The target is PTS system fructose-specific EIIABC component from a Lentisphaerota bacterium, possibly just one domain of it: MSKVSFTKYLTKDSIMILHGQDKKSIFDQMVARVADVAHLDRDVVSRLVWKRENMMPTGVGQGLGLPHIRVERMDEPVILVGVCANPVADYETQDGNPVRVIVFIAADDADQEGYLGLLSSVSAKMRNAALVEEILENITKPAQILKLVKD

The starting design is a 66-residue minibinder: MTKEEFNRLYKEIDEEFDRLIKKTGGKVKKEYEKFKEEVFKYDESQKPLALQILKIFSLAFLLPND

Backbone model:
Amino acid sequence: MSKVSFTKYLTKDSIMILHGQDKKSIFDQMVARVADVAHLDRDVVSRLVWKRENMMPTGVGQGLGLPHIRVERMDEPVILVGVCANPVADYETQDGNPVRVIVFIAADDADQEGYLGLLSSVSAKMRNAALVEEILENITKPAQILKLVKD
Amino acid sequence: MTKEEFNRLYKEIDEEFDRLIKKTGGKVKKEYEKFKEEVFKYDESQKPLALQILKIFSLAFLLPND
Repeated sequence: MSKVSFTKYLTKDSIMILHGQDKKSIFDQMVARVADVAHLDRDVVSRLVWKRENMMPTGVGQGLGLPHIRVERMDEPVILVGVCANPVADYETQDGNPVRVIVFIAADDADQEGYLGLLSSVSAKMRNAALVEEILENITKPAQILKLVKD
Repeated sequence: MTKEEFNRLYKEIDEEFDRLIKKTGGKVKKEYEKFKEEVFKYDESQKPLALQILKIFSLAFLLPND
């Protein structure tokens, strides 16, 4: 597949309302869901995301976090959109704004072109400067969040 | 962000992707070119966000089999 959009892999179950105010608690919730959906060992997913995060935190600013991992023998990508009920105080960002929306990307280790295509499609969606706030305004409406992200 | 700051940061990130293109035998070049194009579509007020996204993603390939 020469063109891959991350929205292809989103369903209603991809939207998570996340609870807690610390990065570990937030990541534990998303790691558990990724591991469950992809039939992976939860400890493996956890180690991969923290290895990535320790290189350079994935809080990009304007409320957005973009954790991303490559996993061996993953049949298809798992993409989650986490919406934080509370600001995540220790999720380091470049602009000092707390992370409120997280797009978690997990993809097969061997598909480098597909992986970069997924990341690029997230970047294209994030050009909408209002998207994080629109998502937050709809925190009680996961179906509406899904529609906002897919559109 | 000034035009000079943008160009400097962009060049640094572009150099990281050049290393990635070489490491992969050219496989990711097409997808990287699409990615770079998306950065230039961001409004001026959002250019710092665009660069940070690009920078974070340039590191996506430094894991895990190495």

The target's site combines a helical face running from Q112 to R127, strand residues including H68 and R70, and a stretch from R52 to Q62 that passes from helix into loop. The binder meets it mainly with helices 2 and 3. All structures and binding effects here are computed predictions, not experimental measurements.

Mutations always refer to the binder. Each candidate is made from and compared with the incumbent, the best design so far.

Q: Binder K55, in helix 3, rests against target M56. Is K55M predicted to strengthen or weaken binding?

A: Predicted to weaken it. Methionine keeps that contact, while binder I53 loses target S123. The contacts offer no clear explanation.

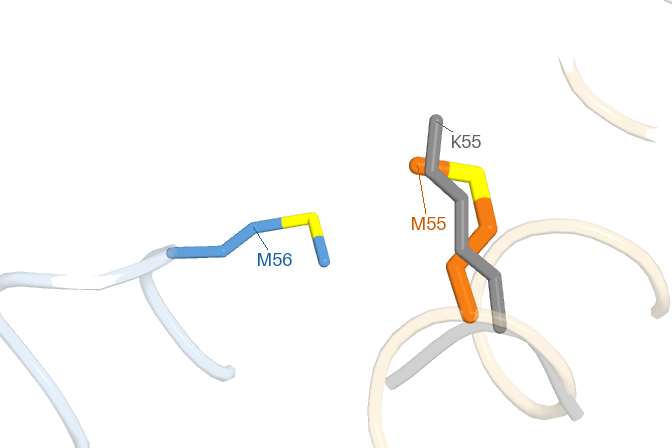
K55M beside target M56, with the old side chain gray, the new one orange and target residues blue. The close-ups each come from a single predicted structure, whose polar contacts are dashed; the text goes by what most predictions agree on, which may be fewer bonds.

Q: Binder L63, in helix 3, lies against target K51, R52 and M55. Tell me plainly whether L63H helps or harms predicted binding.

A: Neither, really, so the incumbent stays. Histidine retains only target M55, suggesting that the other contacts contribute little.

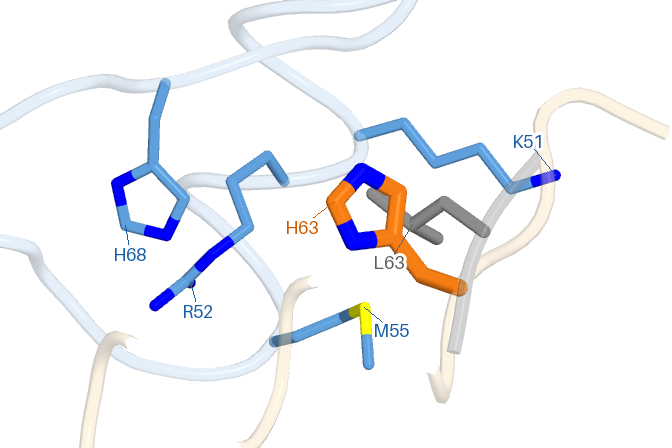
L63H with target K51, R52, M55 and H68.

Q: Binder F61, in helix 3, touches target R70, Q112, Y115 and L116. Does F61I weaken predicted binding?

A: Yes, it does. Isoleucine reaches only target L116, probably because it cannot span the surface that a broad ring covers.

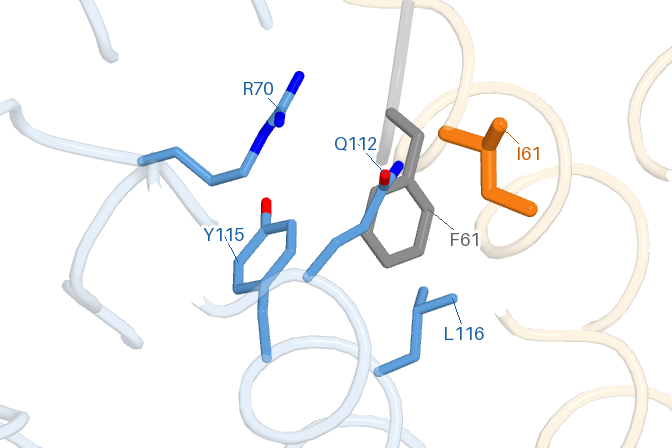
F61I with target R70, Q112, Y115 and L116.

Q: Binder I56, in helix 3, nestles against target T58, V60 and H68 and makes a backbone hydrogen bond with target R52. May I ask whether I56D reduces the predicted hold?

A: Yes, greatly. No reliable bound arrangement emerges. Burying a charge in this snug spot is probably costly.

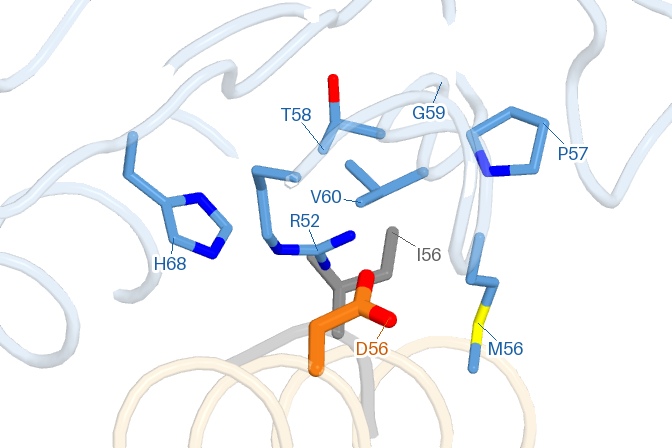
I56D with target R52, T58, V60 and H68.

Q: Is I56V, at that same position, predicted to strengthen or weaken binding?

A: Predicted to strengthen it, and this candidate becomes the incumbent. Valine keeps target R52, T58 and V60 and adds a backbone hydrogen bond with target H68, while binder F57 gains target I105. A shorter nonpolar side chain may let the helix sit closer.

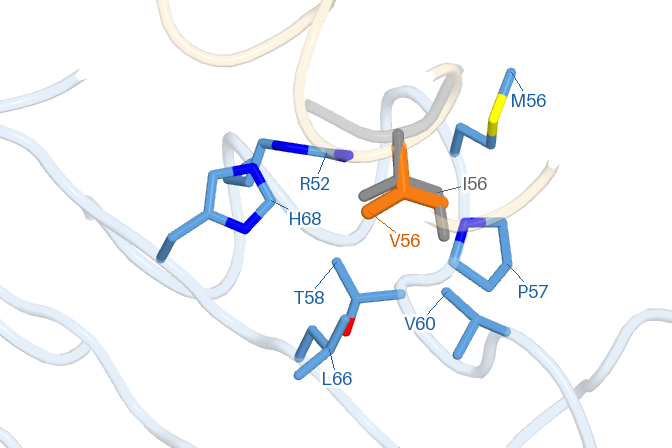
I56V with target R52, T58, V60 and H68.

Q: Binder V56 now sits against target T58 and V60, with backbone bonds to target R52 and H68. Does V56Q help or harm predicted binding?

A: It harms it, although glutamine adds hydrogen bonds to target R52 and the P57 backbone. These may not repay the cost of stripping water from a longer, polar side chain.

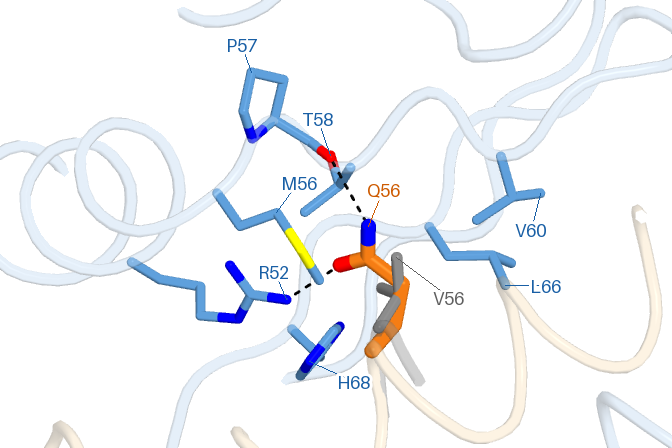
V56Q with target R52, P57, T58, V60 and H68.

Q: Binder E38, in helix 2, touches target A124 and forms a salt bridge with target R127. Does E38R weaken predicted binding?

A: Yes, severely. Arginine hydrogen-bonds to target S120, but the bridge is gone and binder Y42 loses its bond to the target S123 backbone. Placing a positive charge near target R127 likely turns attraction into repulsion.

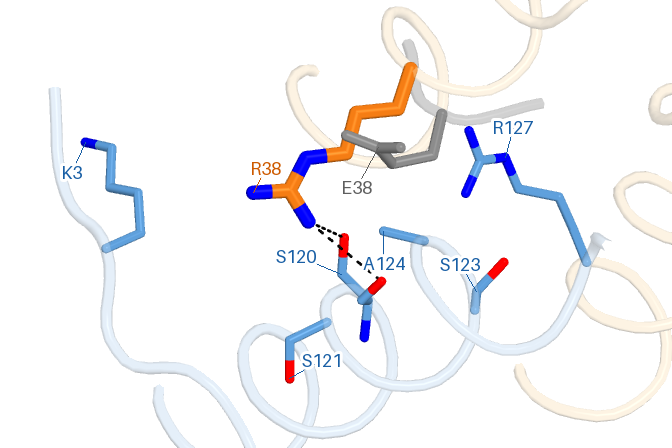
E38R with target S120, S123, A124 and R127.

Q: In binder helix 3, L49 touches target V60, G61 and Q62, L59 touches target R52, M55 and M56, and A60 touches target Y115. Might L49D, L59V and A60K together reduce the predicted hold?

A: Yes, drastically, leaving no dependable bound arrangement. New charges at nonpolar contacts are plausible causes, but no single mutation can be blamed.

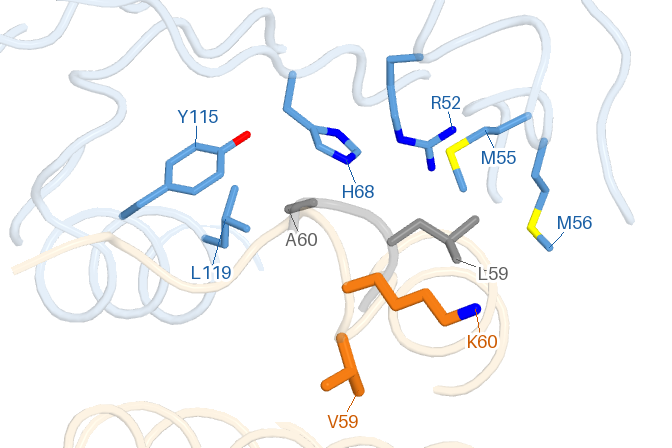
A60K and L59V, laid onto the incumbent's pose, with target R52, M55, M56 and Y115.

Q: Binder F57, in helix 3, sits among target L66, H68, I105, L119 and V122. Is F57L predicted to strengthen or weaken binding?

A: Predicted to weaken it greatly. Leucine keeps only target H68 and L119, and probably leaves this hydrophobic pocket underfilled.

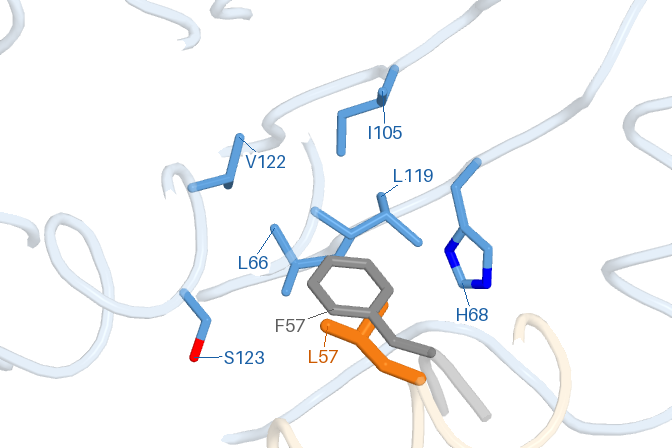
F57L with target L66, H68, I105, L119 and V122.

Q: In binder helix 2, E31 touches target E113 and L116, and K34 grazes target S120; in helix 3, A60 meets target Y115. Do E31D, K34E and A60S together help or harm predicted binding?

A: They harm it. Binder D31 sits close to the like charge of target E113, binder E34 has no lasting contact, and binder S60 only brushes the target. Repulsion may contribute, though the effects cannot be separated.

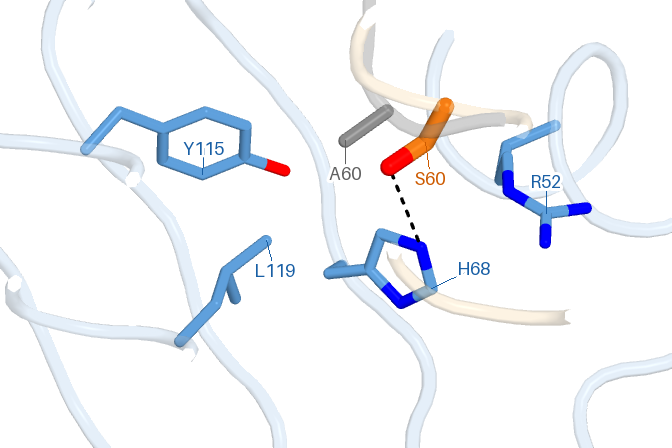
A60S with target R52, H68, Y115 and L119.

Q: Binder A60 still rests on target Y115. Does A60G alone weaken predicted binding?

A: No, it strengthens it, giving a new incumbent. Glycine hardly touches the target, but binder K27 gains a salt bridge with target E113, and binder N65 hydrogen-bonds to the target R70 backbone. Removing the methyl group may let neighbouring residues settle better.

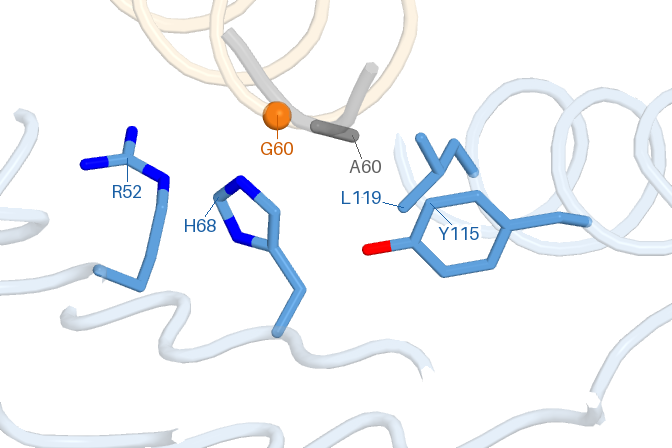
A60G with target R52, H68, Y115 and L119.

Q: In binder helix 3, Q52 touches target V60 and Q94, L59 touches target R52, M55 and M56, and G60 skims the surface around target Y115. Would Q52P, L59M and G60F together reduce the predicted hold?

A: Yes, sharply, and no convincing complex forms in the model. Proline could distort the helix and phenylalanine could crowd the interface, but neither is tested alone.

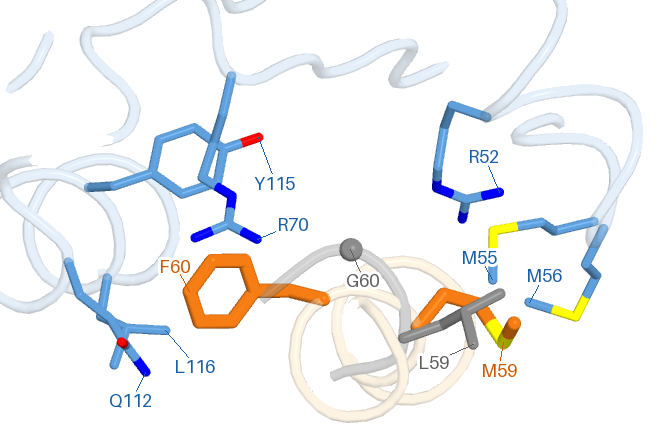
G60F and L59M with target R52, M55, M56, R70 and Y115.

Q: Binder L20, in helix 1, makes no lasting target contact, and V28, in helix 2, touches target Q112. Binder loop residue Y42 lies against target M126 and R127 and hydrogen-bonds to the target S123 backbone. Are L20K, V28A and Y42F together predicted to strengthen or weaken binding?

A: Predicted to weaken it. Binder K20 stays clear of the target, A28 only grazes it, and F42 keeps its packing without the hydrogen bond. This candidate cannot show which change matters.

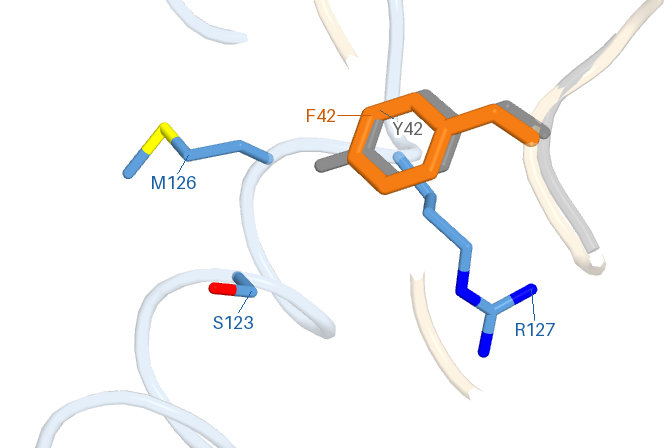
Y42F, one of this candidate's mutations, with target S123, M126 and R127.

Q: Tell me plainly whether Y42F alone, which removes the hydroxyl from that ring, helps or harms predicted binding.

A: It harms it. The ring lies against target S123, M126 and R127, so the missing bond to the target S123 backbone is the likely cost.

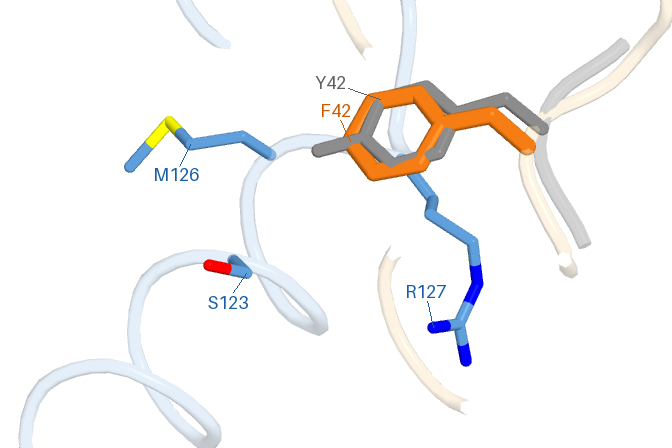
Y42F alone with target S123, M126 and R127.

Q: Binder Q52, in helix 3, touches target V60 and Q94. Does Q52A weaken predicted binding?

A: No, it looks about the same, and the incumbent stays. Alanine keeps both contacts, suggesting that the amide adds little.

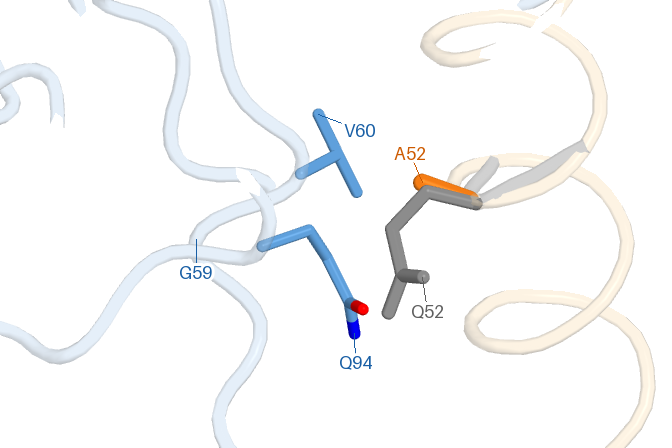
Q52A with target G59, V60 and Q94.

Q: Binder V28 leans on target Q112. I hope you don't mind my asking, but does V28A alone reduce the predicted hold?

A: Yes, greatly. Alanine loses target Q112, and binder K27 loses its bridge to target E113. Valine may brace this end of helix 2. The contacts do not explain why the earlier combination containing V28A suffers less.

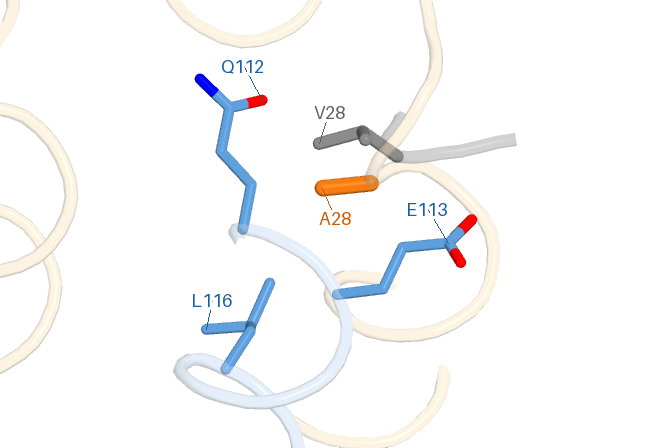
V28A with target Q112, E113 and L116.

Q: Binder T24, in a loop, and K47, in helix 3, make no lasting target contact, while P64, late in helix 3, grazes target R70. Are T24L, K47F and P64A together predicted to strengthen or weaken binding?

A: Predicted to strengthen it, and all are carried forward. None of the new residues steadily touches the target. Binder E31 and Y32 gain target L116, although the bridge from binder K27 is lost. The benefit may come indirectly through the binder's shape, and no single mutation can be credited.

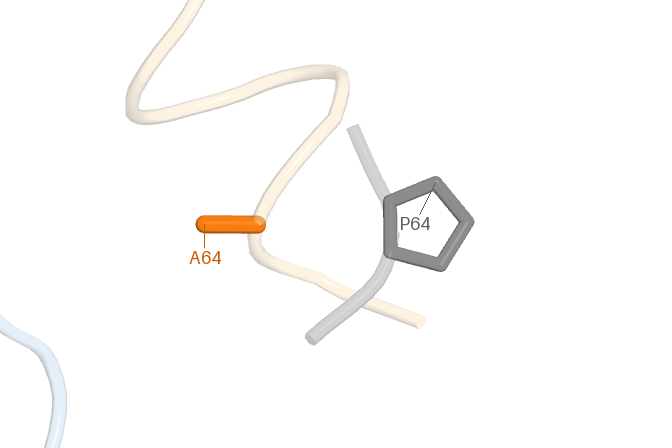
P64A, with the old binder laid onto the new pose and no target residue close enough to be drawn.

The best design carries T24L, K47F, I56V, A60G and P64A, and is predicted to bind far better than the starting design: MTKEEFNRLYKEIDEEFDRLIKKLGGKVKKEYEKFKEEVFKYDESQFPLALQILKVFSLGFLLAND

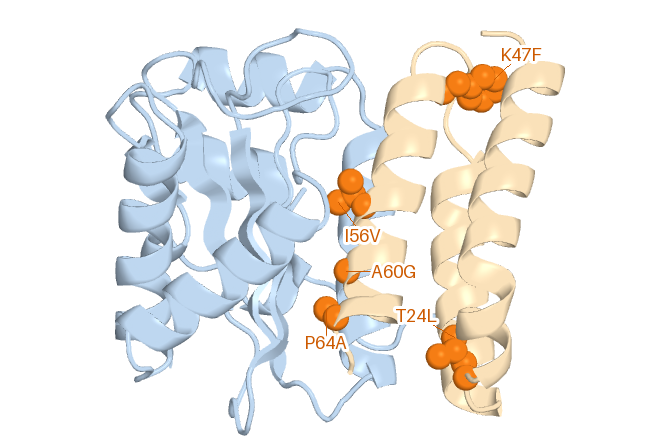
The final complex, with the target pale blue, the binder pale orange and side chains that differ from the start as orange spheres.

The predictions favor large aromatic rings at binder positions 57 and 61, one filling the pocket lined by target L66, I105 and L119, the other covering target Y115 and L116. Beside them they favor small residues: valine at binder 56, against target T58 and V60, and glycine at binder 60.

Elsewhere on the binder, they favor valine at 28 against target Q112, glutamate at 38 to pair with target R127, and tyrosine at 42 to bond with the target S123 backbone. Lysine fares better than methionine at 55, while 52 tolerates alanine and 63 histidine.

They disfavor shrinking binder residues 28, 57 or 61, putting a polar or charged side chain at 56, and reversing the charge at 38. Extra hydrogen bonds alone do not ensure better predicted binding to this target.